A minibinder against an AraC/XylS-type helix-turn-helix protein from Niastella

An exposed leucine stood out on a helix of the target, an HTH araC/xylS-type domain-containing protein from Niastella. Polar and charged residues preceded it along that helix, and aromatic side chains lay nearby. A 66-residue minibinder covered this site with its first and third helices. All structures and binding outcomes described here were computational predictions, and none was measured.

Target sequence: MNKDEPQPEADSANVDLIRSRLNNFMLQQQPFLKPHYKLKDLAEDLQMPLHQLSAFLNKRLGMHFTDYLNQFRIKYCEDLIKNEKPGKINMKDLVAKCGFHNRNTFTTAFKKFTGKTPSDYVRNRLYM

Starting binder: DEERRELLREMLRYARKFLKEQGLEEDFPELERYLRKGPPKSYIQADVAIVLFAMKLRKEKERRRQ

Computed backbone of the complex, before any changes:
Amino acid sequence: MNKDEPQPEADSANVDLIRSRLNNFMLQQQPFLKPHYKLKDLAEDLQMPLHQLSAFLNKRLGMHFTDYLNQFRIKYCEDLIKNEKPGKINMKDLVAKCGFHNRNTFTTAFKKFTGKTPSDYVRNRLYM
Amino acid sequence: DEERRELLREMLRYARKFLKEQGLEEDFPELERYLRKGPPKSYIQADVAIVLFAMKLRKEKERRRQ
Repeated sequence: MNKDEPQPEADSANVDLIRSRLNNFMLQQQPFLKPHYKLKDLAEDLQMPLHQLSAFLNKRLGMHFTDYLNQFRIKYCEDLIKNEKPGKINMKDLVAKCGFHNRNTFTTAFKKFTGKTPSDYVRNRLYM
Repeated sequence: DEERRELLREMLRYARKFLKEQGLEEDFPELERYLRKGPPKSYIQADVAIVLFAMKLRKEKERRRQ
């Protein structure tokens, strides 16, 4: 009689493995600070099939790659603002330092994730 | 409300595992206090907070070695 080999359950163990590979890469290489960084670049850097990475992001996180990347960028940007004197904050410099290639994209993402425009966020620090 | 407590428990389990993998397990109590003070509302928010906190810990440790 043939023995049936059990198929490995990939769901929860595979999720933690992919999550840790992503998070370790984000920590060590900070790819979210690179402008024009695409999902295919992340898949190549992780040496992971693009469809596997895409499925993980959509299923586990419930959002597109761009929003995932921008959440890192905007949280990083908030930290830069908190650590700098308000009068010394240069918006063009923030845009570039946080991995955005233009101010419109930066402002849209910043407002989406913080509820405020970058200018309002910095201004509130001046009056607080 | 129970859903948010379950999210927090899963976040802390993973946060400890991640810090252990990075050689930062002894710093987990500081991250736990941070996450409990302002609990993230989603897995994305949790992972972003954990990663950037680990980045801060590594930077602080490098500075102390100098």

The leucine was the target's Leu27, surrounded by binder residues Phe18, Gln22, Val51, Ala54, Met55 and Arg58. Each variant carried one or two swaps in the binder and was compared with the best design so far, initially the starting sequence.

The p.Tyr14Phe variant ranked worse. On the binder's first helix, Tyr14 had rested against the target's Arg19 and hydrogen-bonded to Ser20 and Asn23. Phenylalanine touched Arg19 and Asn23 but, lacking the hydroxyl, made neither bond, which probably contributed to the decline. The salt bridges from binder Glu10 and Arg13 also disappeared.

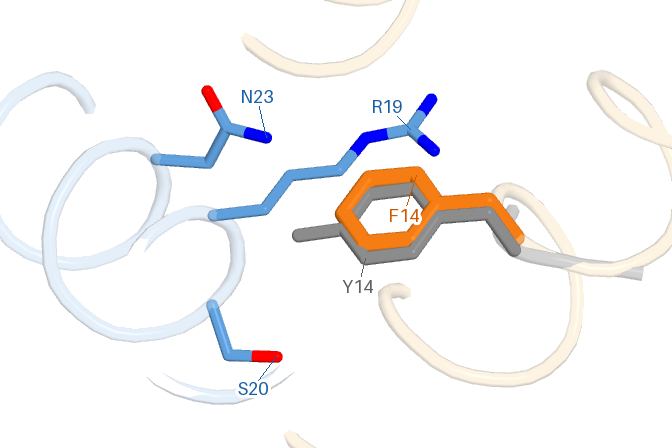
The p.Tyr14Phe swap beside target Arg19, Ser20 and Asn23, with the old side chain gray, the new one orange and target residues blue. Dashes in these pictures mark polar contacts in a single prediction; the description keeps to bonds found in a majority of the models.

With p.Tyr14Glu, the binder ranked far worse. Glutamate touched the target's Arg19 without forming a salt bridge, and the same hydrogen bonds and neighboring salt bridges were lost. The steeper fall suggested that the ring mattered as well as its hydroxyl.

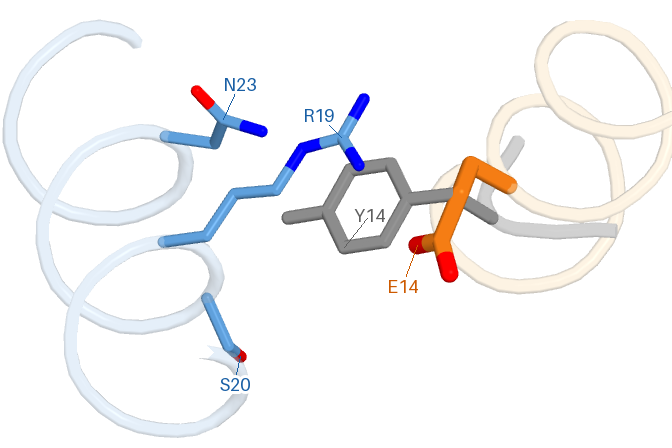
The p.Tyr14Glu swap with target Arg19, Ser20 and Asn23.

The p.Gln45His swap left the ranking about the same. On the binder's third helix, Gln45 had only grazed the target's Gln71. Histidine lay against target Leu61 and Met63 and hydrogen-bonded to the Leu61 backbone, while its own backbone bonded to Gln71. Contacts were both gained and lost at neighboring binder positions, so the changes may have canceled out.

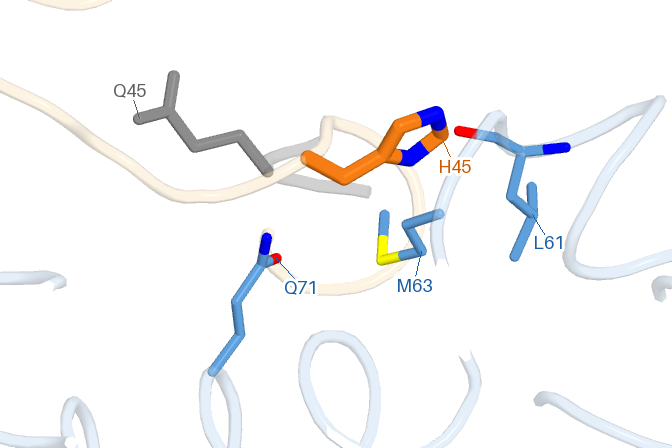
The p.Gln45His swap with target Leu61, Met63 and Gln71.

A far poorer predicted binder came from p.Glu10Arg/p.Val51Phe. Arginine gave up Glu10's salt bridge to the target's Arg19 and found no stable partner. Val51 had nestled among target Asn23, Met26, Leu27 and Phe72; phenylalanine reached Phe32 but left Asn23. Crowding by the ring and charge repulsion near Arg19 were both plausible, and their effects could not be separated.

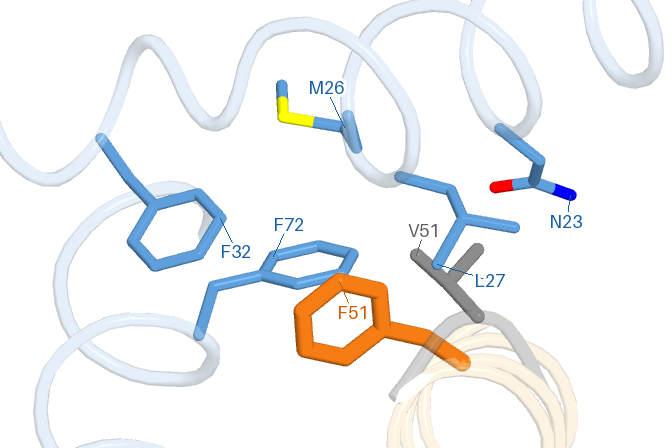
The p.Val51Phe swap among target Asn23, Met26, Leu27, Phe32 and Phe72.

For p.Glu10Gln/p.Gln22Leu, predicted binding was essentially unchanged. Gln10 made no lasting contact, and binder Arg13 lost its salt bridge to the target's Asp16. Leu22 stayed against target Leu27 but could not keep the glutamine's hydrogen bond to Asn24. These polar links appeared dispensable, at least in this combination.

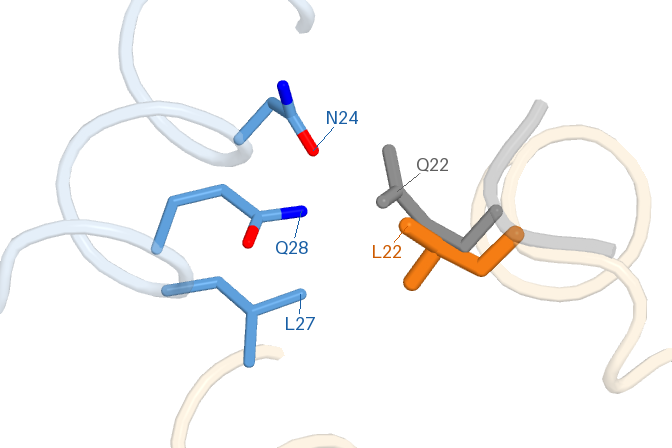
The p.Gln22Leu swap with target Asn24, Leu27 and Gln28.

The p.Phe18Gln variant was a poorer predicted binder. Phe18 had covered the target's Asn23, Asn24 and Leu27, whereas glutamine only brushed Ser20, Asn23 and Asn24. The salt bridges of binder Glu10 and Arg13 also went. A flexible amide was probably a weak replacement for a broad nonpolar face beside the exposed leucine.

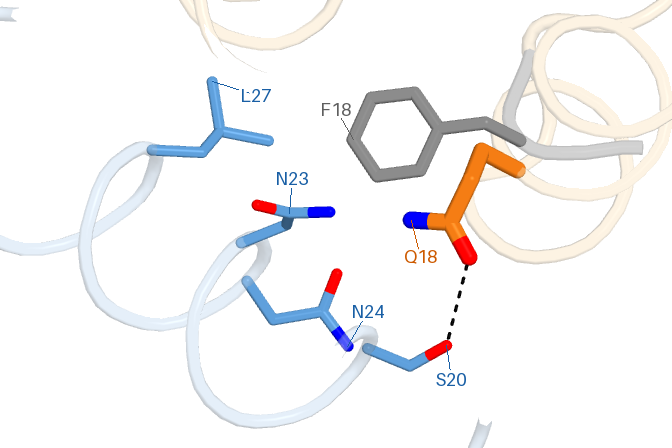
The p.Phe18Gln swap with target Ser20, Asn23, Asn24 and Leu27.

With p.Gln45Glu, the design ranked better and became the best design so far. Glutamate, like glutamine, made only glancing contact with the target's Gln71. Binder Leu52 gained a contact with target Tyr76, but that had also appeared in variants that did not improve. The contacts therefore left the gain unexplained.

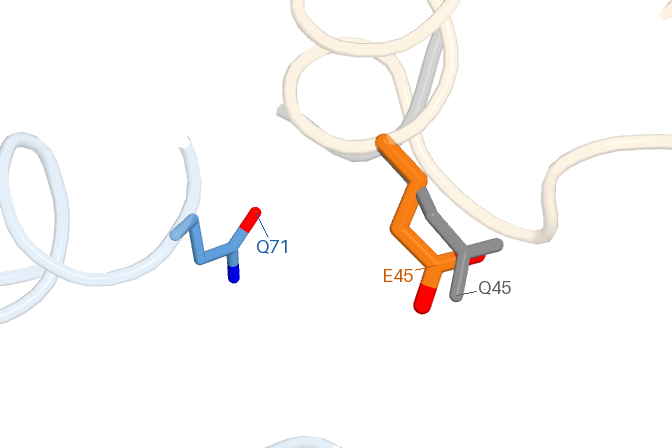
The p.Gln45Glu swap beside target Gln71.

Made in the new Glu45 design, p.Tyr43Pro ranked about the same. Tyr43 had skimmed the target's Arg19 and Arg60, and proline had no consistent contact. Binder Tyr14 lost its hydrogen bond to target Ser20 without evident cost. Proline often fits near the start of a helix, which may explain the tolerance.

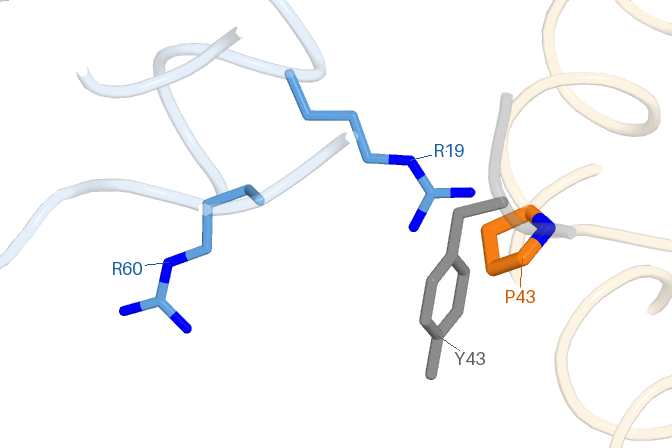
The p.Tyr43Pro swap with target Arg19 and Arg60.

The p.Asp47Lys variant ranked far worse. On the binder's third helix, Asp47 had formed a salt bridge with the target's Arg19 and a hydrogen bond with Asn23. The lysine variant could not be placed reliably on the target, so its contacts were unknown. A long, positive side chain facing Arg19 would be expected to replace attraction with repulsion.

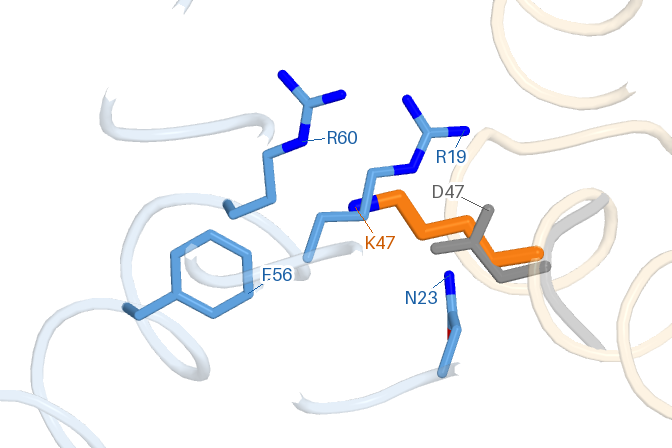
The p.Asp47Lys variant laid onto the earlier design's pose, with target Arg19, Asn23, Phe56 and Arg60.

The pair p.Leu52Phe/p.Leu57Val gave a better predicted binder, and both swaps joined Glu45 in the best design so far. Leu52 had touched the target's Phe32, Lys75 and Tyr76; phenylalanine kept these and added Phe72. Position 57 stayed clear of the target with either residue. Binder Tyr14 and Glu21 gained hydrogen bonds to target Ser20, while binder Tyr34 lost one to Lys75 and Met55 parted from Tyr76. Fuller coverage of the aromatic patch was a plausible cause, although neither swap was tested alone.

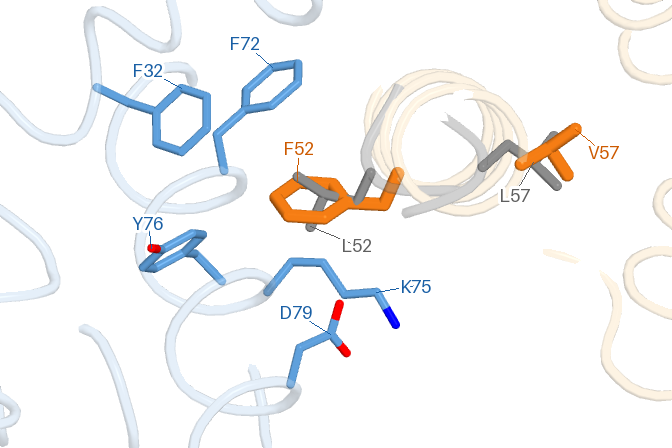
The p.Leu52Phe/p.Leu57Val swaps with target Phe32, Phe72, Lys75, Tyr76 and Asp79.

Against this design, p.Glu21Gln made no appreciable difference to the ranking. Both side chains hydrogen-bonded to the target's Ser20. A serine hydroxyl can pair with a carboxylate or an amide, so the charge seemed unnecessary.

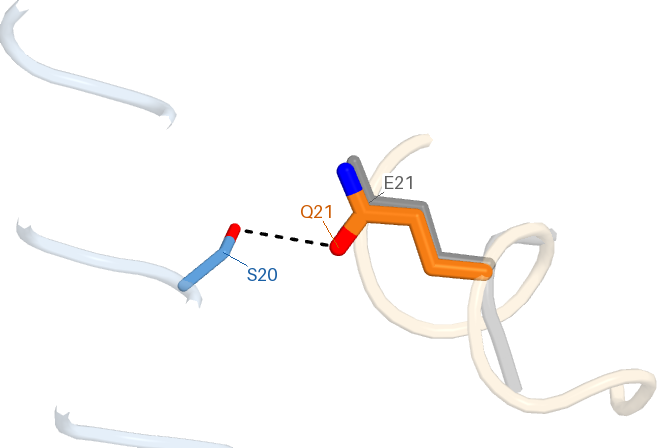
The p.Glu21Gln swap beside target Ser20.

The p.Lys17Leu/p.Tyr43Pro variant also ranked about level. Leucine gave up Lys17's salt bridge to the target's Asp16 and scarcely reached that residue. Tyr43, which now leaned on target Arg60, gave way to a proline that only grazed Arg19, Arg60 and Leu61. Both original contacts seemed to contribute little, as is common at the wet edge of an interface.

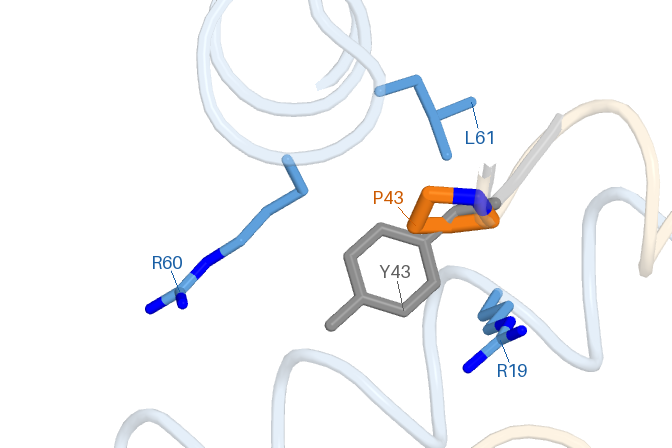
The p.Tyr43Pro swap with target Arg19, Arg60 and Leu61.

Combining p.Tyr14Phe/p.Lys17Pro made a poorer predicted binder. Phe14 lay against the target's Arg19 and Ser20 without the tyrosine's hydrogen bonds, Pro17 lost hold of Asp16, and binder Phe18 slipped off Leu27. The phenylalanine swap had already ranked worse alone, and a proline within the first helix may have added strain.

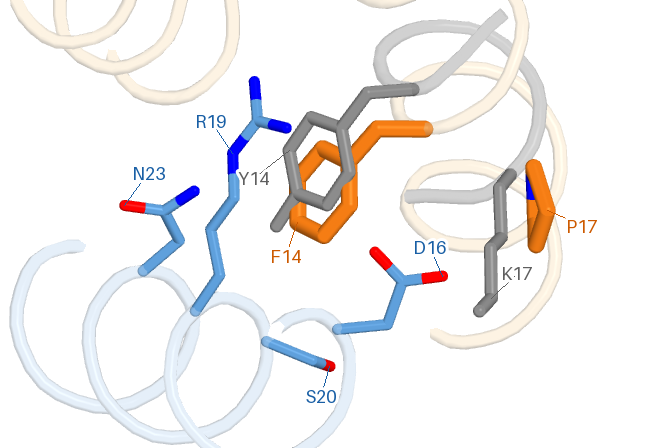
The p.Tyr14Phe/p.Lys17Pro swaps with target Asp16, Arg19, Ser20 and Asn23.

The p.Val48Tyr swap lowered the ranking. Val48 had fitted against the target's Gln71, Phe72 and Lys75. Tyrosine reached Tyr68 and hydrogen-bonded to its backbone and to Gln71, but it left Lys75, and binder Ile44 lost Gln71. The new bonds apparently did not compensate for disturbing a close fit.

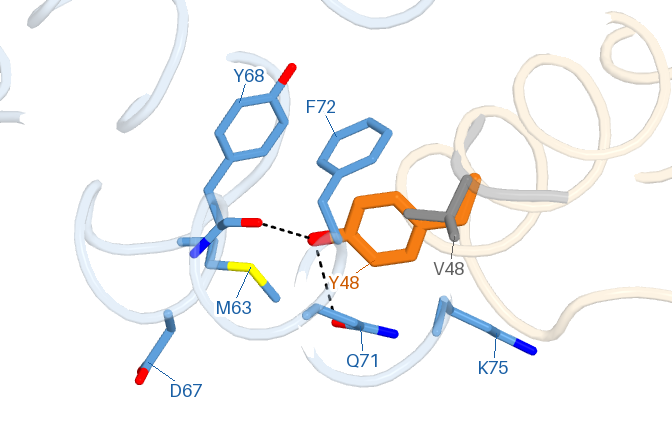
The p.Val48Tyr swap among target Met63, Asp67, Tyr68, Gln71, Phe72 and Lys75.

With p.Glu21Gln/p.Met55His, the ranking held roughly steady. Gln21 again kept the hydrogen bond to the target's Ser20. Histidine retained Met55's contact with target Leu27 but not with Gln30, and binder Arg58 moved off Leu27. This end of the third helix seemed able to accept a more polar residue.

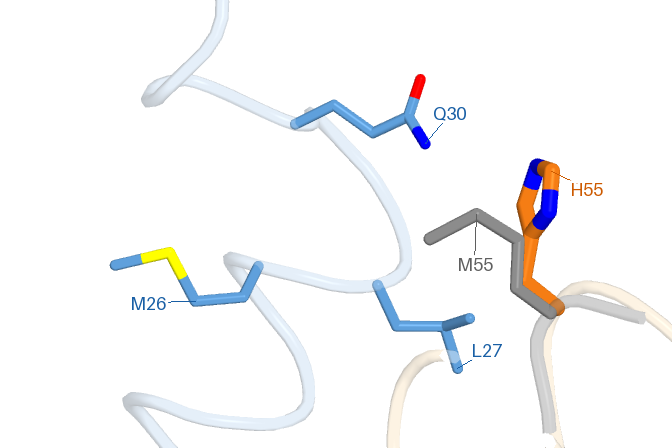
The p.Met55His swap with target Met26, Leu27 and Gln30.

The p.Tyr43Lys variant was neither a better nor a poorer predicted binder. Tyrosine's contact with the target's Arg60 became a faint approach to Arg19 and Arg60. Lysine was probably tolerated here because it could stay away from both positive charges.

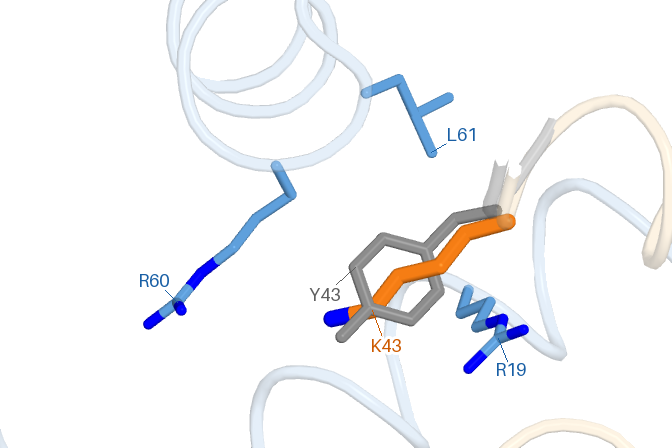
The p.Tyr43Lys swap with target Arg19, Arg60 and Leu61.

The double swap p.Val48Ile/p.Phe52Trp ranked worse. Ile48 kept the target's Gln71 and Phe72 but lost Lys75, while Trp52 kept Lys75 and Tyr76 but lost Phe32 and Phe72. Binder Ile44 again parted from target Gln71, and a new salt bridge from binder Lys56 to target Asp79 did not make up the difference. Either larger side chain, or both, may have been too bulky to seat properly.

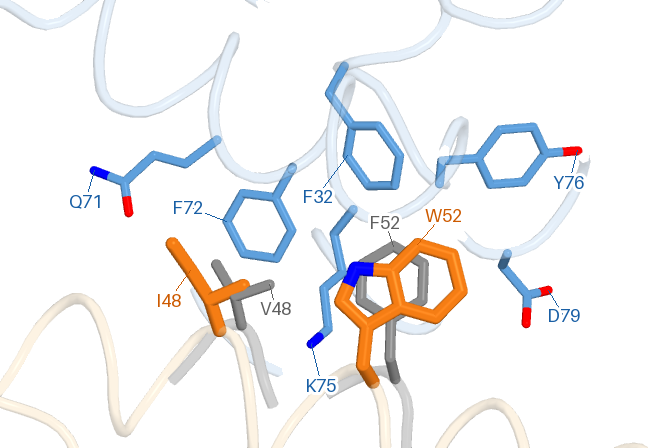
The p.Val48Ile/p.Phe52Trp swaps with target Phe32, Gln71, Phe72, Lys75, Tyr76 and Asp79.

Predicted binding hardly moved with p.Glu45His. Both residues made only slight contact with the target's Gln71. Histidine had now ranked level with glutamine in one design and with glutamate in another, which cautioned against attributing the earlier gain to negative charge.

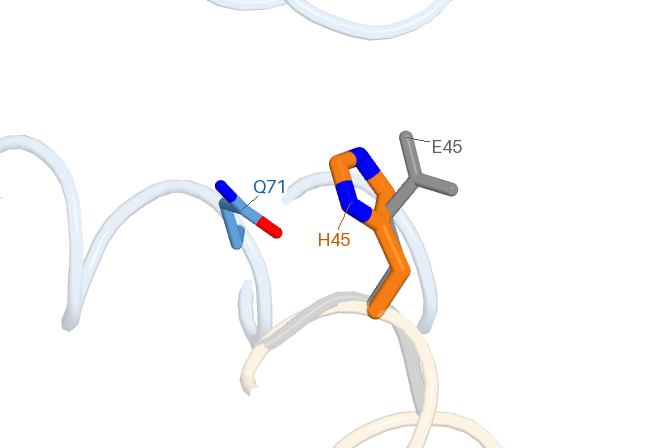
The p.Glu45His swap beside target Gln71.

The p.Asp47Pro/p.Arg58His variant was a far poorer predicted binder. Pro47 lost the salt bridge to the target's Arg19 and the hydrogen bond to Asn23, only brushing Asn23 and Leu61. His58 gave up the arginine's hydrogen bond to target Gln28 and most of its contact with Leu27. Binder Phe18 and Tyr43 also lost contacts. The result agreed with an important role for Asp47, although helix distortion by proline or the loss of Arg58 could have contributed.

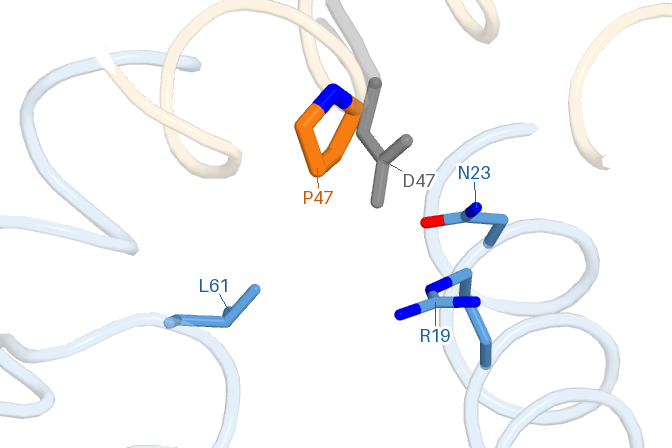
The p.Asp47Pro swap with target Arg19, Asn23 and Leu61.

The best design overall carried p.Gln45Glu/p.Leu52Phe/p.Leu57Val. It ranked better than the starting binder, and its interface was modelled with confidence.

Final binder: DEERRELLREMLRYARKFLKEQGLEEDFPELERYLRKGPPKSYIEADVAIVFFAMKVRKEKERRRQ

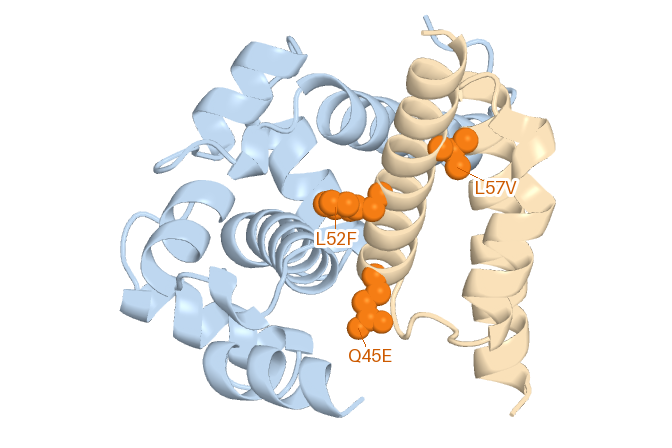
The final complex, with the target pale blue, the binder pale orange and the side chains that differ from the start as orange spheres.

The predictions favored a binder that met the target's Arg19, Ser20 and Asn23 with a short acid at position 47 and a tyrosine, hydroxyl included, at 14. Beside this polar center, they favored phenylalanine at binder position 18 over target Leu27, and compact valines at 48 and 51 against target Phe72. Phenylalanine at 52 appeared to suit the target's Phe32, Phe72 and Tyr76, although the evidence for positions 51 and 52 came only from paired swaps. Binder positions 21, 43 and 45 allowed some variety, with glutamate preferred to glutamine at 45 for no clear reason. The changes to avoid, by these predictions, were positive charge at 47, loss of the hydroxyl at 14 or the ring at 18, and probably extra bulk at 48, 51 or 52 or proline at 17 or 47.